# Side-chain replacements in a minibinder against a Mesonia PH domain-containing protein

How do you cover a helical surface where aromatic and aliphatic side chains lie among charged ones? A binder has to bury the greasy parts without cutting polar groups off from water or a partner. That was the problem posed by this site on a PH domain-containing protein from Mesonia.

The target sequence, possibly one domain of the protein: MNDKSQAIFLHDDEHNISHKRNTNELEHWVSHLIFIQKEINYLHKLCKAYKGKEYYFLTIELDRKNIQNQQLISTLDKYSKSRDLLNECDDMECDRLFIHHHEIYRSKYFRFISEYREIKENLFNLIT

The starting 64-residue minibinder: DDDDDDDFDKSFEDFEEELEYLFEQLVESVESGDPSALNRVVRRLMRVMRKPEREFDRVWKNLR

Here is the predicted structure of the unmutated complex.
Amino acid sequence: MNDKSQAIFLHDDEHNISHKRNTNELEHWVSHLIFIQKEINYLHKLCKAYKGKEYYFLTIELDRKNIQNQQLISTLDKYSKSRDLLNECDDMECDRLFIHHHEIYRSKYFRFISEYREIKENLFNLIT
Amino acid sequence: DDDDDDDFDKSFEDFEEELEYLFEQLVESVESGDPSALNRVVRRLMRVMRKPEREFDRVWKNLR
């Protein structure tokens, strides 16, 4: 590695593939969360059209998810901007750090999606 | 790969437009006081809201 007598860091091919995939994935997550933000607002209005404590509890859950959605969008926007620093990565540890951060955000995103889908299914089952 | 992701993003925009239209119909159905119209709009809304979940699951499966 260092015996090539060059200061130029050659990124690992797997890291470059991961960075490209992670960029595309991040764009998807943000687009999906923006769509979900509008969906939550509509589901909240739908719940208010019905009476009952179960609908009331769903409005509380939707309010909580709306806040979490907004926070996650903000977090992912900041992360997206920080990815500009990938151009400055000059060792494998830098590449691995960005890949690790992406995995953390992936876990947060999928947890949010799973919890939100459960709320939607609860509402659909209640109405039908 | 990049083209697939761009198409997927446009697909969410299509779902958003469809959802927006159905919620306008929902408001009209509530204002009309017609329970059959409301019920019909709600059922269509549920089907539309499940479409993005299926598309996301398909994309995720391909990314893995």
């Amino acid at each position: 590695m260092n015996d090539k007598s060059q200061a130029i860091f050659l990124h690992d091919d797997e890291h470059n593939i991961s960075h490209k995939r992670n960029t595309n994935e991040l764009e998807h997550w943000v687009s999906h969360l923006i769509f979900i933000q509008k969906e939550i607002n509509y589901l909240h209005k739908l719940c208010k059209a019905y009476k009952g404590k179960e609908y009331y509890f769903l409005t509380i859950e939707l309010d909580r998810k709306n806040i979490q959605n907004q926070q996650l969008i903000s977090t992912l926007d900041k992360y997206s901007k920080s990815r500009d620093l990938l151009n400055e990565c000059d060792d494998m540890e830098c590449d691995r750090l960005f890949i690790h951060h992406h995995e953390i955000y992936r876990s947060k995103y999928f947890r949010f999606i799973s919890e939100y889908r459960e709320i939607k299914e609860n509402l659909f089952n209640l109405i039908t | 790969d990049d083209d697939d992701d761009d198409d997927f993003d446009k697909s969410f925009e299509d779902f958003e437009e469809e959802l927006e239209y159905l919620f306008e119909q929902l408001v009209e159905s509530v204002e009309s006081g017609d329970p059959s119209a409301l019920n019909r709009v709600v059922r269509r809304l549920m089907r539309v809201m499940r479409k993005p979940e299926r598309e996301f699951d398909r994309v995720w499966k391909n990314l893995r």

All structures and outcomes here came from computational prediction, and none was measured. Each trial was compared with the parent, meaning the best design up to that point.

## Trial 1: D to R at position 5, M to S at position 46

In binder helix 1, D5 lay against target N24, while M46 in helix 2 covered target F124 and T128. With both replacements introduced, predicted affinity was conserved. R5 formed a salt bridge with target E27, and S46 kept only the F124 contact, so a gain may have offset a loss.

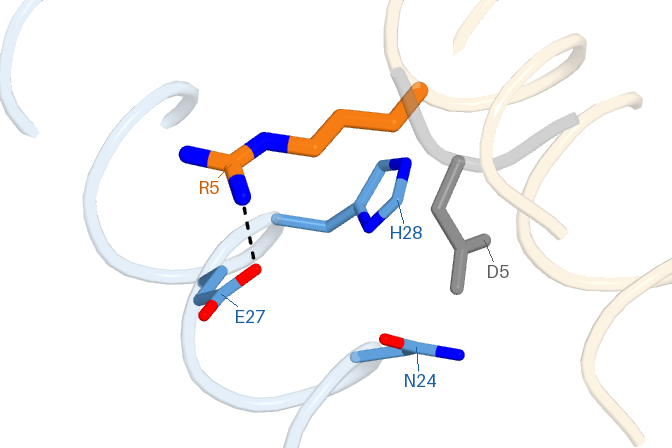
D to R at position 5 near target N24, E27 and H28, with the old side chain gray, the new one orange and target residues blue. In every panel, a dashed line is a polar contact in that particular model; the text follows the consensus of the predictions, so the two can differ.

## Trial 2: D to N at position 5, F to Y at 8, R to P at 50, F to R at 56

Binder D5 and F8 touched target N24 and H28, respectively. In helix 2, R50 met target E121 and F124, and F56 sat among target H32, Y109 and F110. This variant was predicted to be a weaker binder than the parent. It could not be placed reliably. Proline may have disrupted the helix, or arginine suited the aromatic cluster poorly, but neither was tested alone.

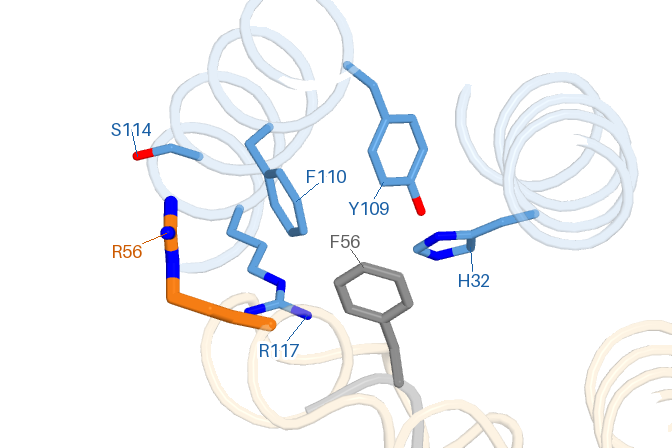
F to R at position 56, overlaid on the parent's pose, with target H32, Y109, F110, S114 and R117.

## Trial 3: E to F at position 20, L to W at position 45

Binder E20 in helix 1 only grazed target Y42, as L45 in helix 2 did target L46. Of parent and variant, neither was the better predicted binder. F20 now leaned on target Y42, and W45 on Y42, L43 and L46, yet the added aromatic contact brought no evident benefit.

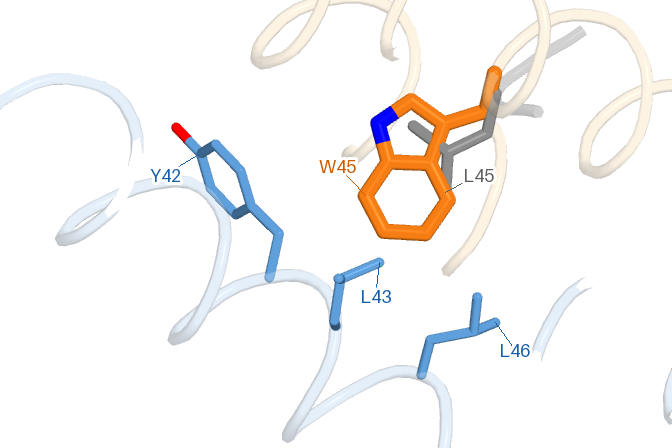
L to W at position 45, with target Y42, L43 and L46.

## Trial 4: D to N at position 2

D2, in the binder's N-terminal loop, had no lasting contact with the target. Removing its charge neither helped nor hurt modelled binding. N2 found no partner either, which probably explains the indifference.

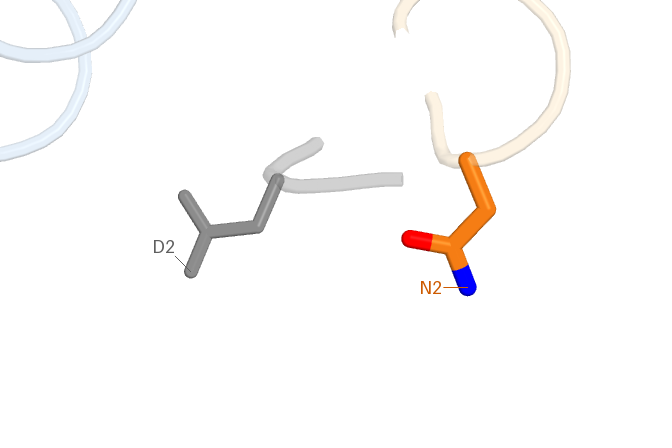
D to N at position 2, with the parent overlaid on the new pose and no target residue close enough to draw.

## Trial 5: D to E at position 5, E to P at position 20

Binder D5 rested on target N24, and E20 brushed target Y42. In silico, these replacements left affinity about the same. E5 hydrogen-bonded to N24, while P20 remained marginal. Binder F15 gained target E39 as E16 lost its packing against target K38, possibly an even trade.

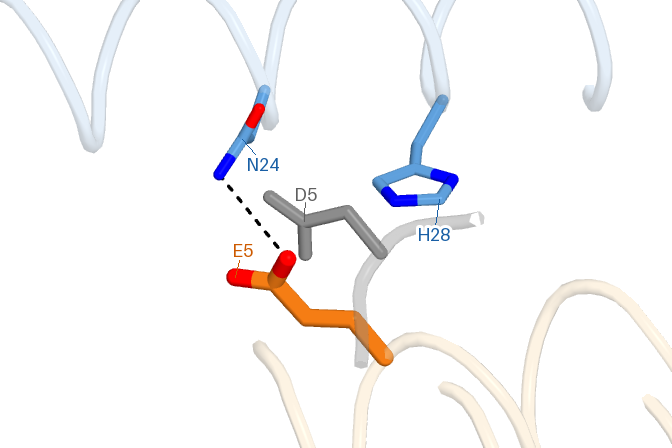
D to E at position 5, with target N24 and H28.

## Trial 6: E to Y at position 20, M to A at position 46

Binder E20 sat at the edge of target Y42, and M46 lay across target F124 and T128. The computed verdict was detrimental, and no dependable pose emerged. Alanine may have left F124 uncovered, but a small serine had been tolerated at 46 and phenylalanine at 20, so the cause remained unclear.

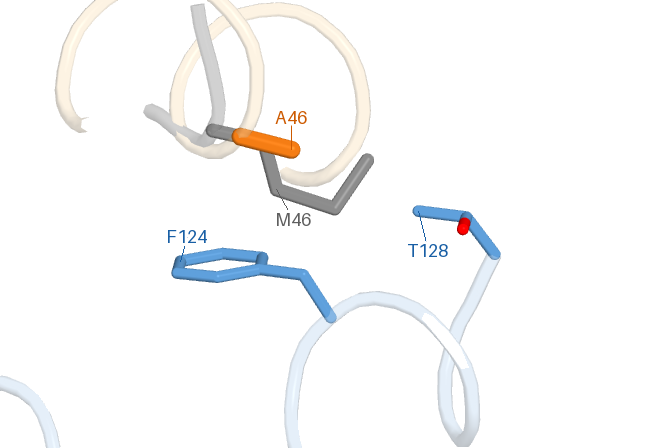
M to A at position 46, with target F124 and T128.

## Trial 7: D to S at position 1, D to K at 5, F to H at 12, V to Y at 59

Binder D1 had no stable partner, D5 touched target N24, F12 in helix 1 spanned target S31, H32 and F35, and V59 in helix 2 skimmed target H28. Together, the replacements conserved predicted affinity. S1 grazed N24, K5 shifted to target E27, H12 kept only F35, and Y59 settled against H28, perhaps compensating.

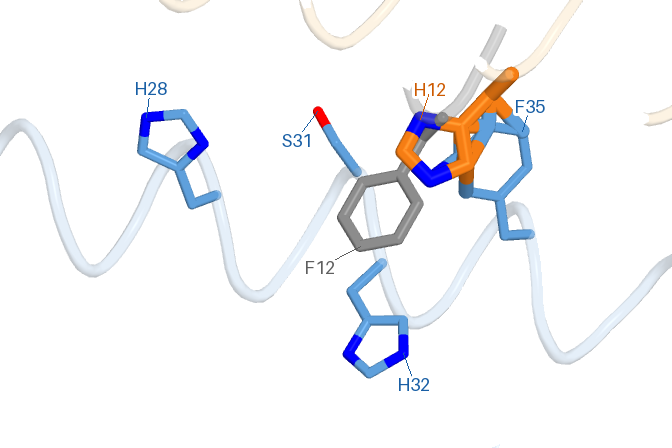
F to H at position 12, with target H28, S31, H32 and F35.

## Trial 8: V to I at position 30

V30, in binder helix 1, did not consistently reach the target. The variant was no different from the parent in predicted binding. I30 just reached target A49, and binder E20 gained a hydrogen bond to target Y42, apparently too little to matter.

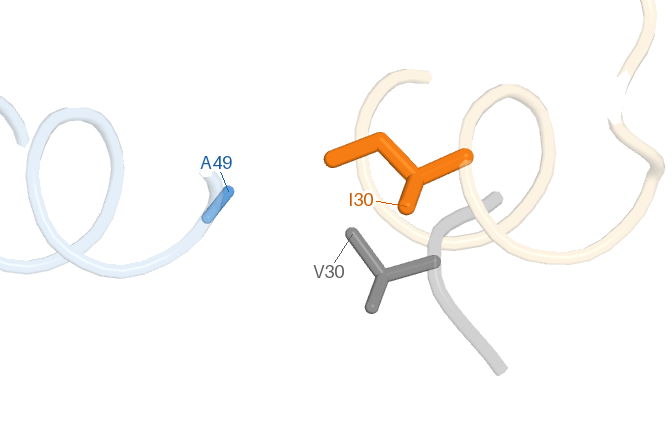
V to I at position 30, with target A49.

## Trial 9: D to R at position 5, F to H at position 12

Binder D5 contacted target N24, and F12 covered target S31, H32 and F35. The prediction preferred neither parent nor variant. R5 had no lasting partner, and H12 again held only F35. Binder F56 and W60 picked up target F35 and H28, respectively, which may have cushioned the loss.

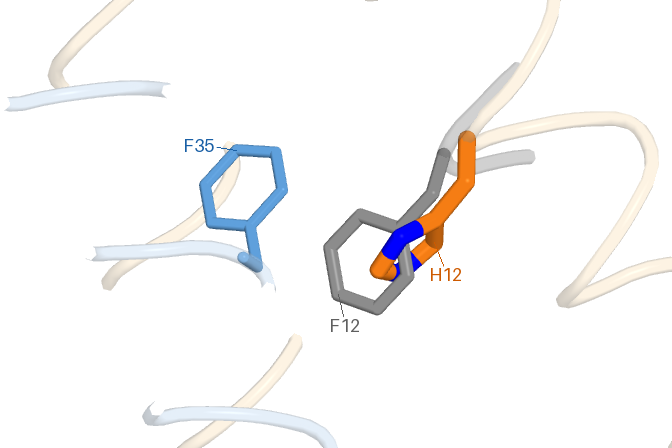
F to H at position 12 beside target F35, with the parent overlaid on the new pose.

## Trial 10: M to Q at position 46, V to Y at position 59

Binder M46 contacted target F124 and T128, while V59 hardly met target H28. The pair helped predicted binding and was carried forward. Q46 retained F124, and Y59 made no persistent contact. Elsewhere, binder V42 gained target F124 and F56 gained target I113, suggesting that helix 2 was better seated. Neither replacement could be credited alone.

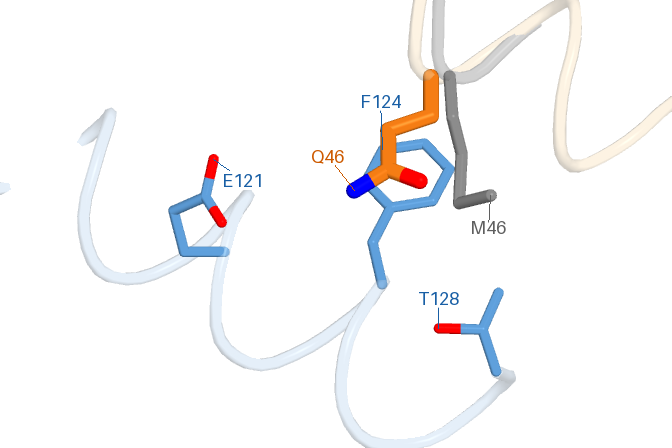
M to Q at position 46, with target E121, F124 and T128.

## Trial 11: W to Q at position 60

In the new parent, W60 of helix 2 pressed against target E25, H28 and F110. In silico, glutamine raised affinity greatly, and it was kept. Q60 touched only F110, but neighbouring Y59 now hydrogen-bonded to target E25 and W29. Removing the bulky indole plausibly gave that tyrosine room to reach polar partners.

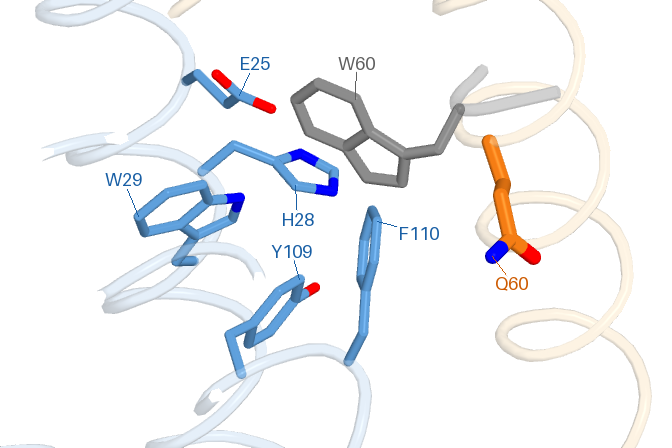
W to Q at position 60, with target E25, H28, W29, Y109 and F110.

## Trial 12: F to L at position 12

Binder F12 still spanned target S31, H32 and F35. The modelled verdict on leucine was detrimental. L12 lost H32, and binder M49, F56 and Y59 lost interactions with target E39, I113 and E25, respectively. Despite some new contacts, the smaller side chain seemed to unsettle this parent's fit.

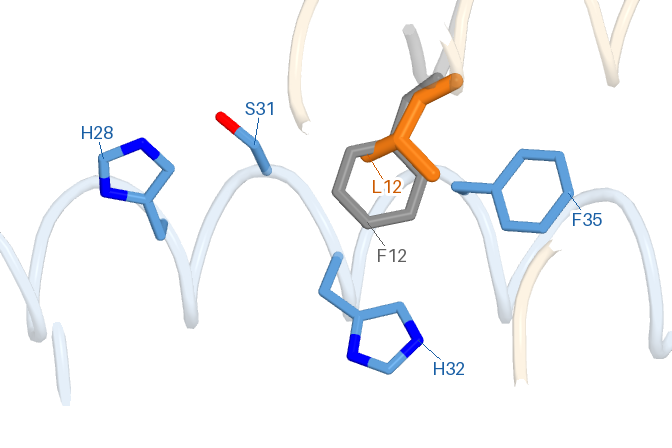
F to L at position 12, with target H28, S31, H32 and F35.

## Trial 13: S to K at position 11, F to I at 15, V to I at 30, V to A at 42

Binder S11 and V30 lacked stable contacts, F15 lay on target F35, and V42 in helix 2 met target F124 and I127. Introduced together, the replacements improved predicted affinity, and all entered the parent.

K11 stayed free, I15 kept F35, I30 reached target K45 and A49, and A42 sat against target L46 and I127. Binder E20 also gained a salt bridge to target K38. Since I30 alone had done little earlier, the smaller A42 may have let this end approach more closely, although no variant isolated that effect.

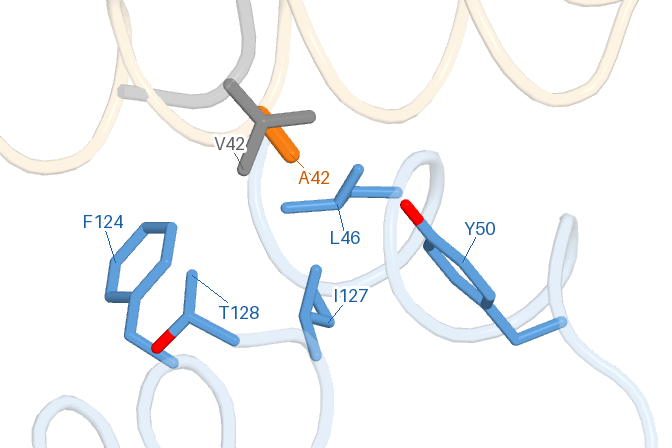
V to A at position 42, with target L46, Y50, F124, I127 and T128.

## Trial 14: L to Q at position 38, F to W at position 56

In binder helix 2, L38 touched target A49 and Y50, and F56 nestled among target W29, H32, Y109 and F110. Neither design emerged as the better binder in the prediction. Q38 only brushed Y50, and W56 lay against target H28, S31 and H32. Along helix 1, gains by E20 and F23 may have balanced losses by I15 and L19.

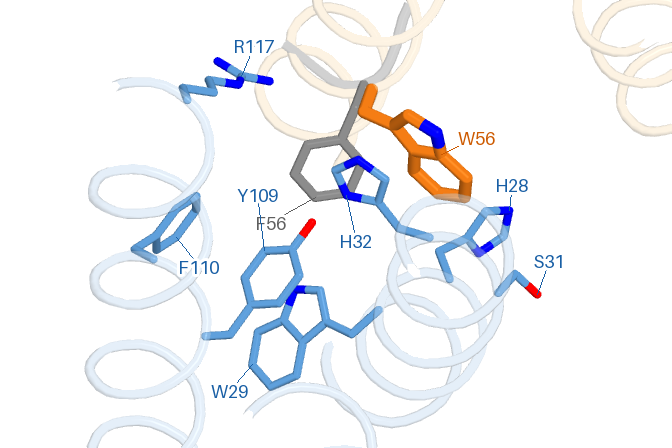
F to W at position 56, with target H28, W29, S31, H32, Y109, F110 and R117.

## Trial 15: V to M at position 27

V27, in binder helix 1, made glancing contact with target K45. The variant matched the parent in predicted binding. M27 found no steady partner and binder I30 lost K45, so the longer side chain apparently added nothing at this edge.

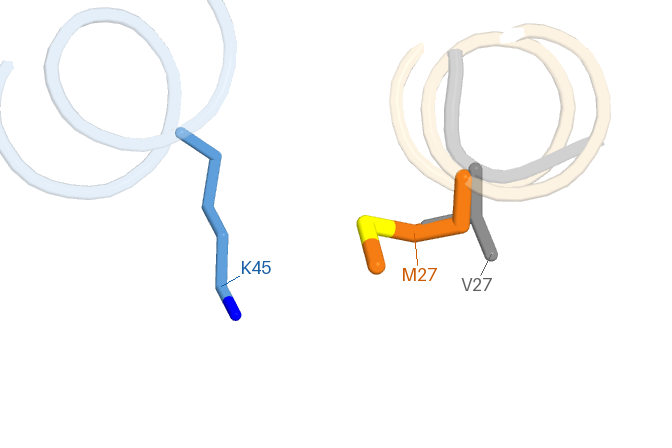
V to M at position 27, with target K45.

## Trial 16: D to E at position 5, L to F at position 45

Binder D5 hydrogen-bonded to target N24, and L45 rested on target F124. The replacements neither helped nor hurt computed binding. F45 added target Y42, while E5 touched target H28 but approached the like-charged E27. That repulsion, plus the loss of binder E20's salt bridge, may have cancelled the extra packing.

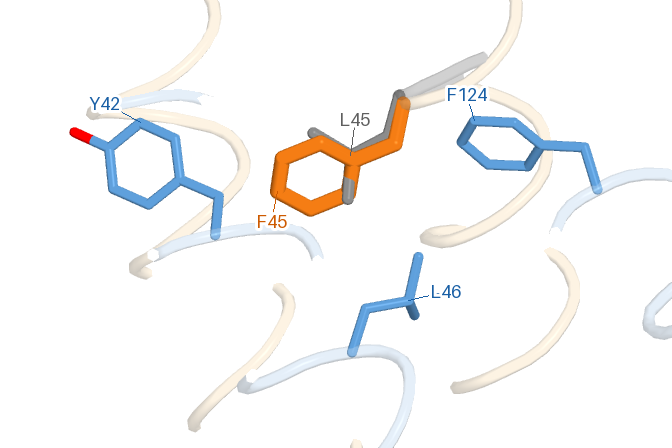
L to F at position 45, with target Y42, L46 and F124.

## Trial 17: D to E at position 3, F to L at position 12

Binder loop residue D3 had no regular contact, and F12 by now only grazed target F35. In silico, the pair raised affinity, and both were kept. E3 stayed free, whereas L12 fitted against target H32 and F35, and binder E53 and F56 regained packing on target K120 and I113. Leucine was the likelier contributor. Its contrast with trial 12 suggests that the intervening replacements had changed what fitted here.

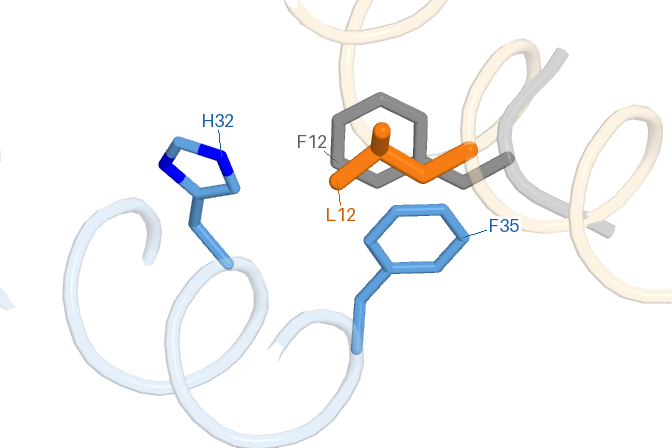
F to L at position 12, with target H32 and F35.

## Trial 18: L to S at position 12

Binder L12 lay against target H32 and F35. The predicted verdict on serine was detrimental. S12 held neither residue, and binder I15 also lost F35. Serine was probably too short and polar to cover this aromatic patch.

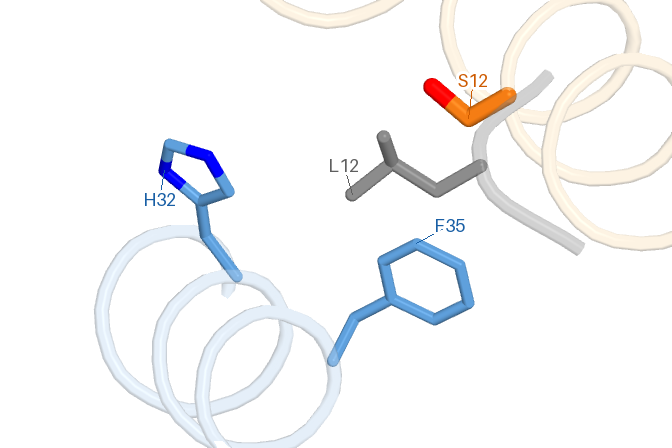
L to S at position 12, with target H32 and F35.

## The overall best design and what the target wants

The best design came from trial 17 and was predicted to bind far better than the start, with a confidently modelled interface. Its new residues were E3, K11, L12, I15, I30, A42, Q46, Y59 and Q60.

Its sequence: DDEDDDDFDKKLEDIEEELEYLFEQLVESIESGDPSALNRVARRLQRVMRKPEREFDRYQKNLR

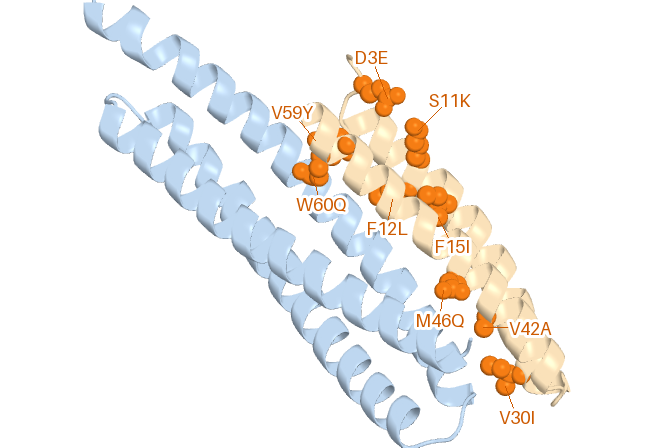
The final complex, with the target pale blue, the binder pale orange and side chains that differ from the start as orange spheres.

The predictions favored a hydrophobic stripe on binder helix 1, with L12, I15 and L19 around target F35, and F23, L26 and I30 along target Y42 to A49. In helix 2, M49 covered target L43 and F124, and an aromatic residue at 56 met target H32 and its neighbours. Acidic binder residues complemented the target's basic ones: E16 and E20 with K38, E53 with K120, and D57 with R117. Several of these positions were never varied, so their roles rest on the modelled structure alone.

The predictions also favored restraint in size: glutamine over tryptophan at binder position 60, beside Y59, and, in combination with other replacements, alanine at 42 and glutamine at 46. Position 12 needed some bulk, with leucine or phenylalanine preferred according to the background. Extra bulk at 27 or 45 brought no evident gain. The predictions argued against serine at 12 and, less specifically, against the combinations containing P50 with R56 or Y20 with A46.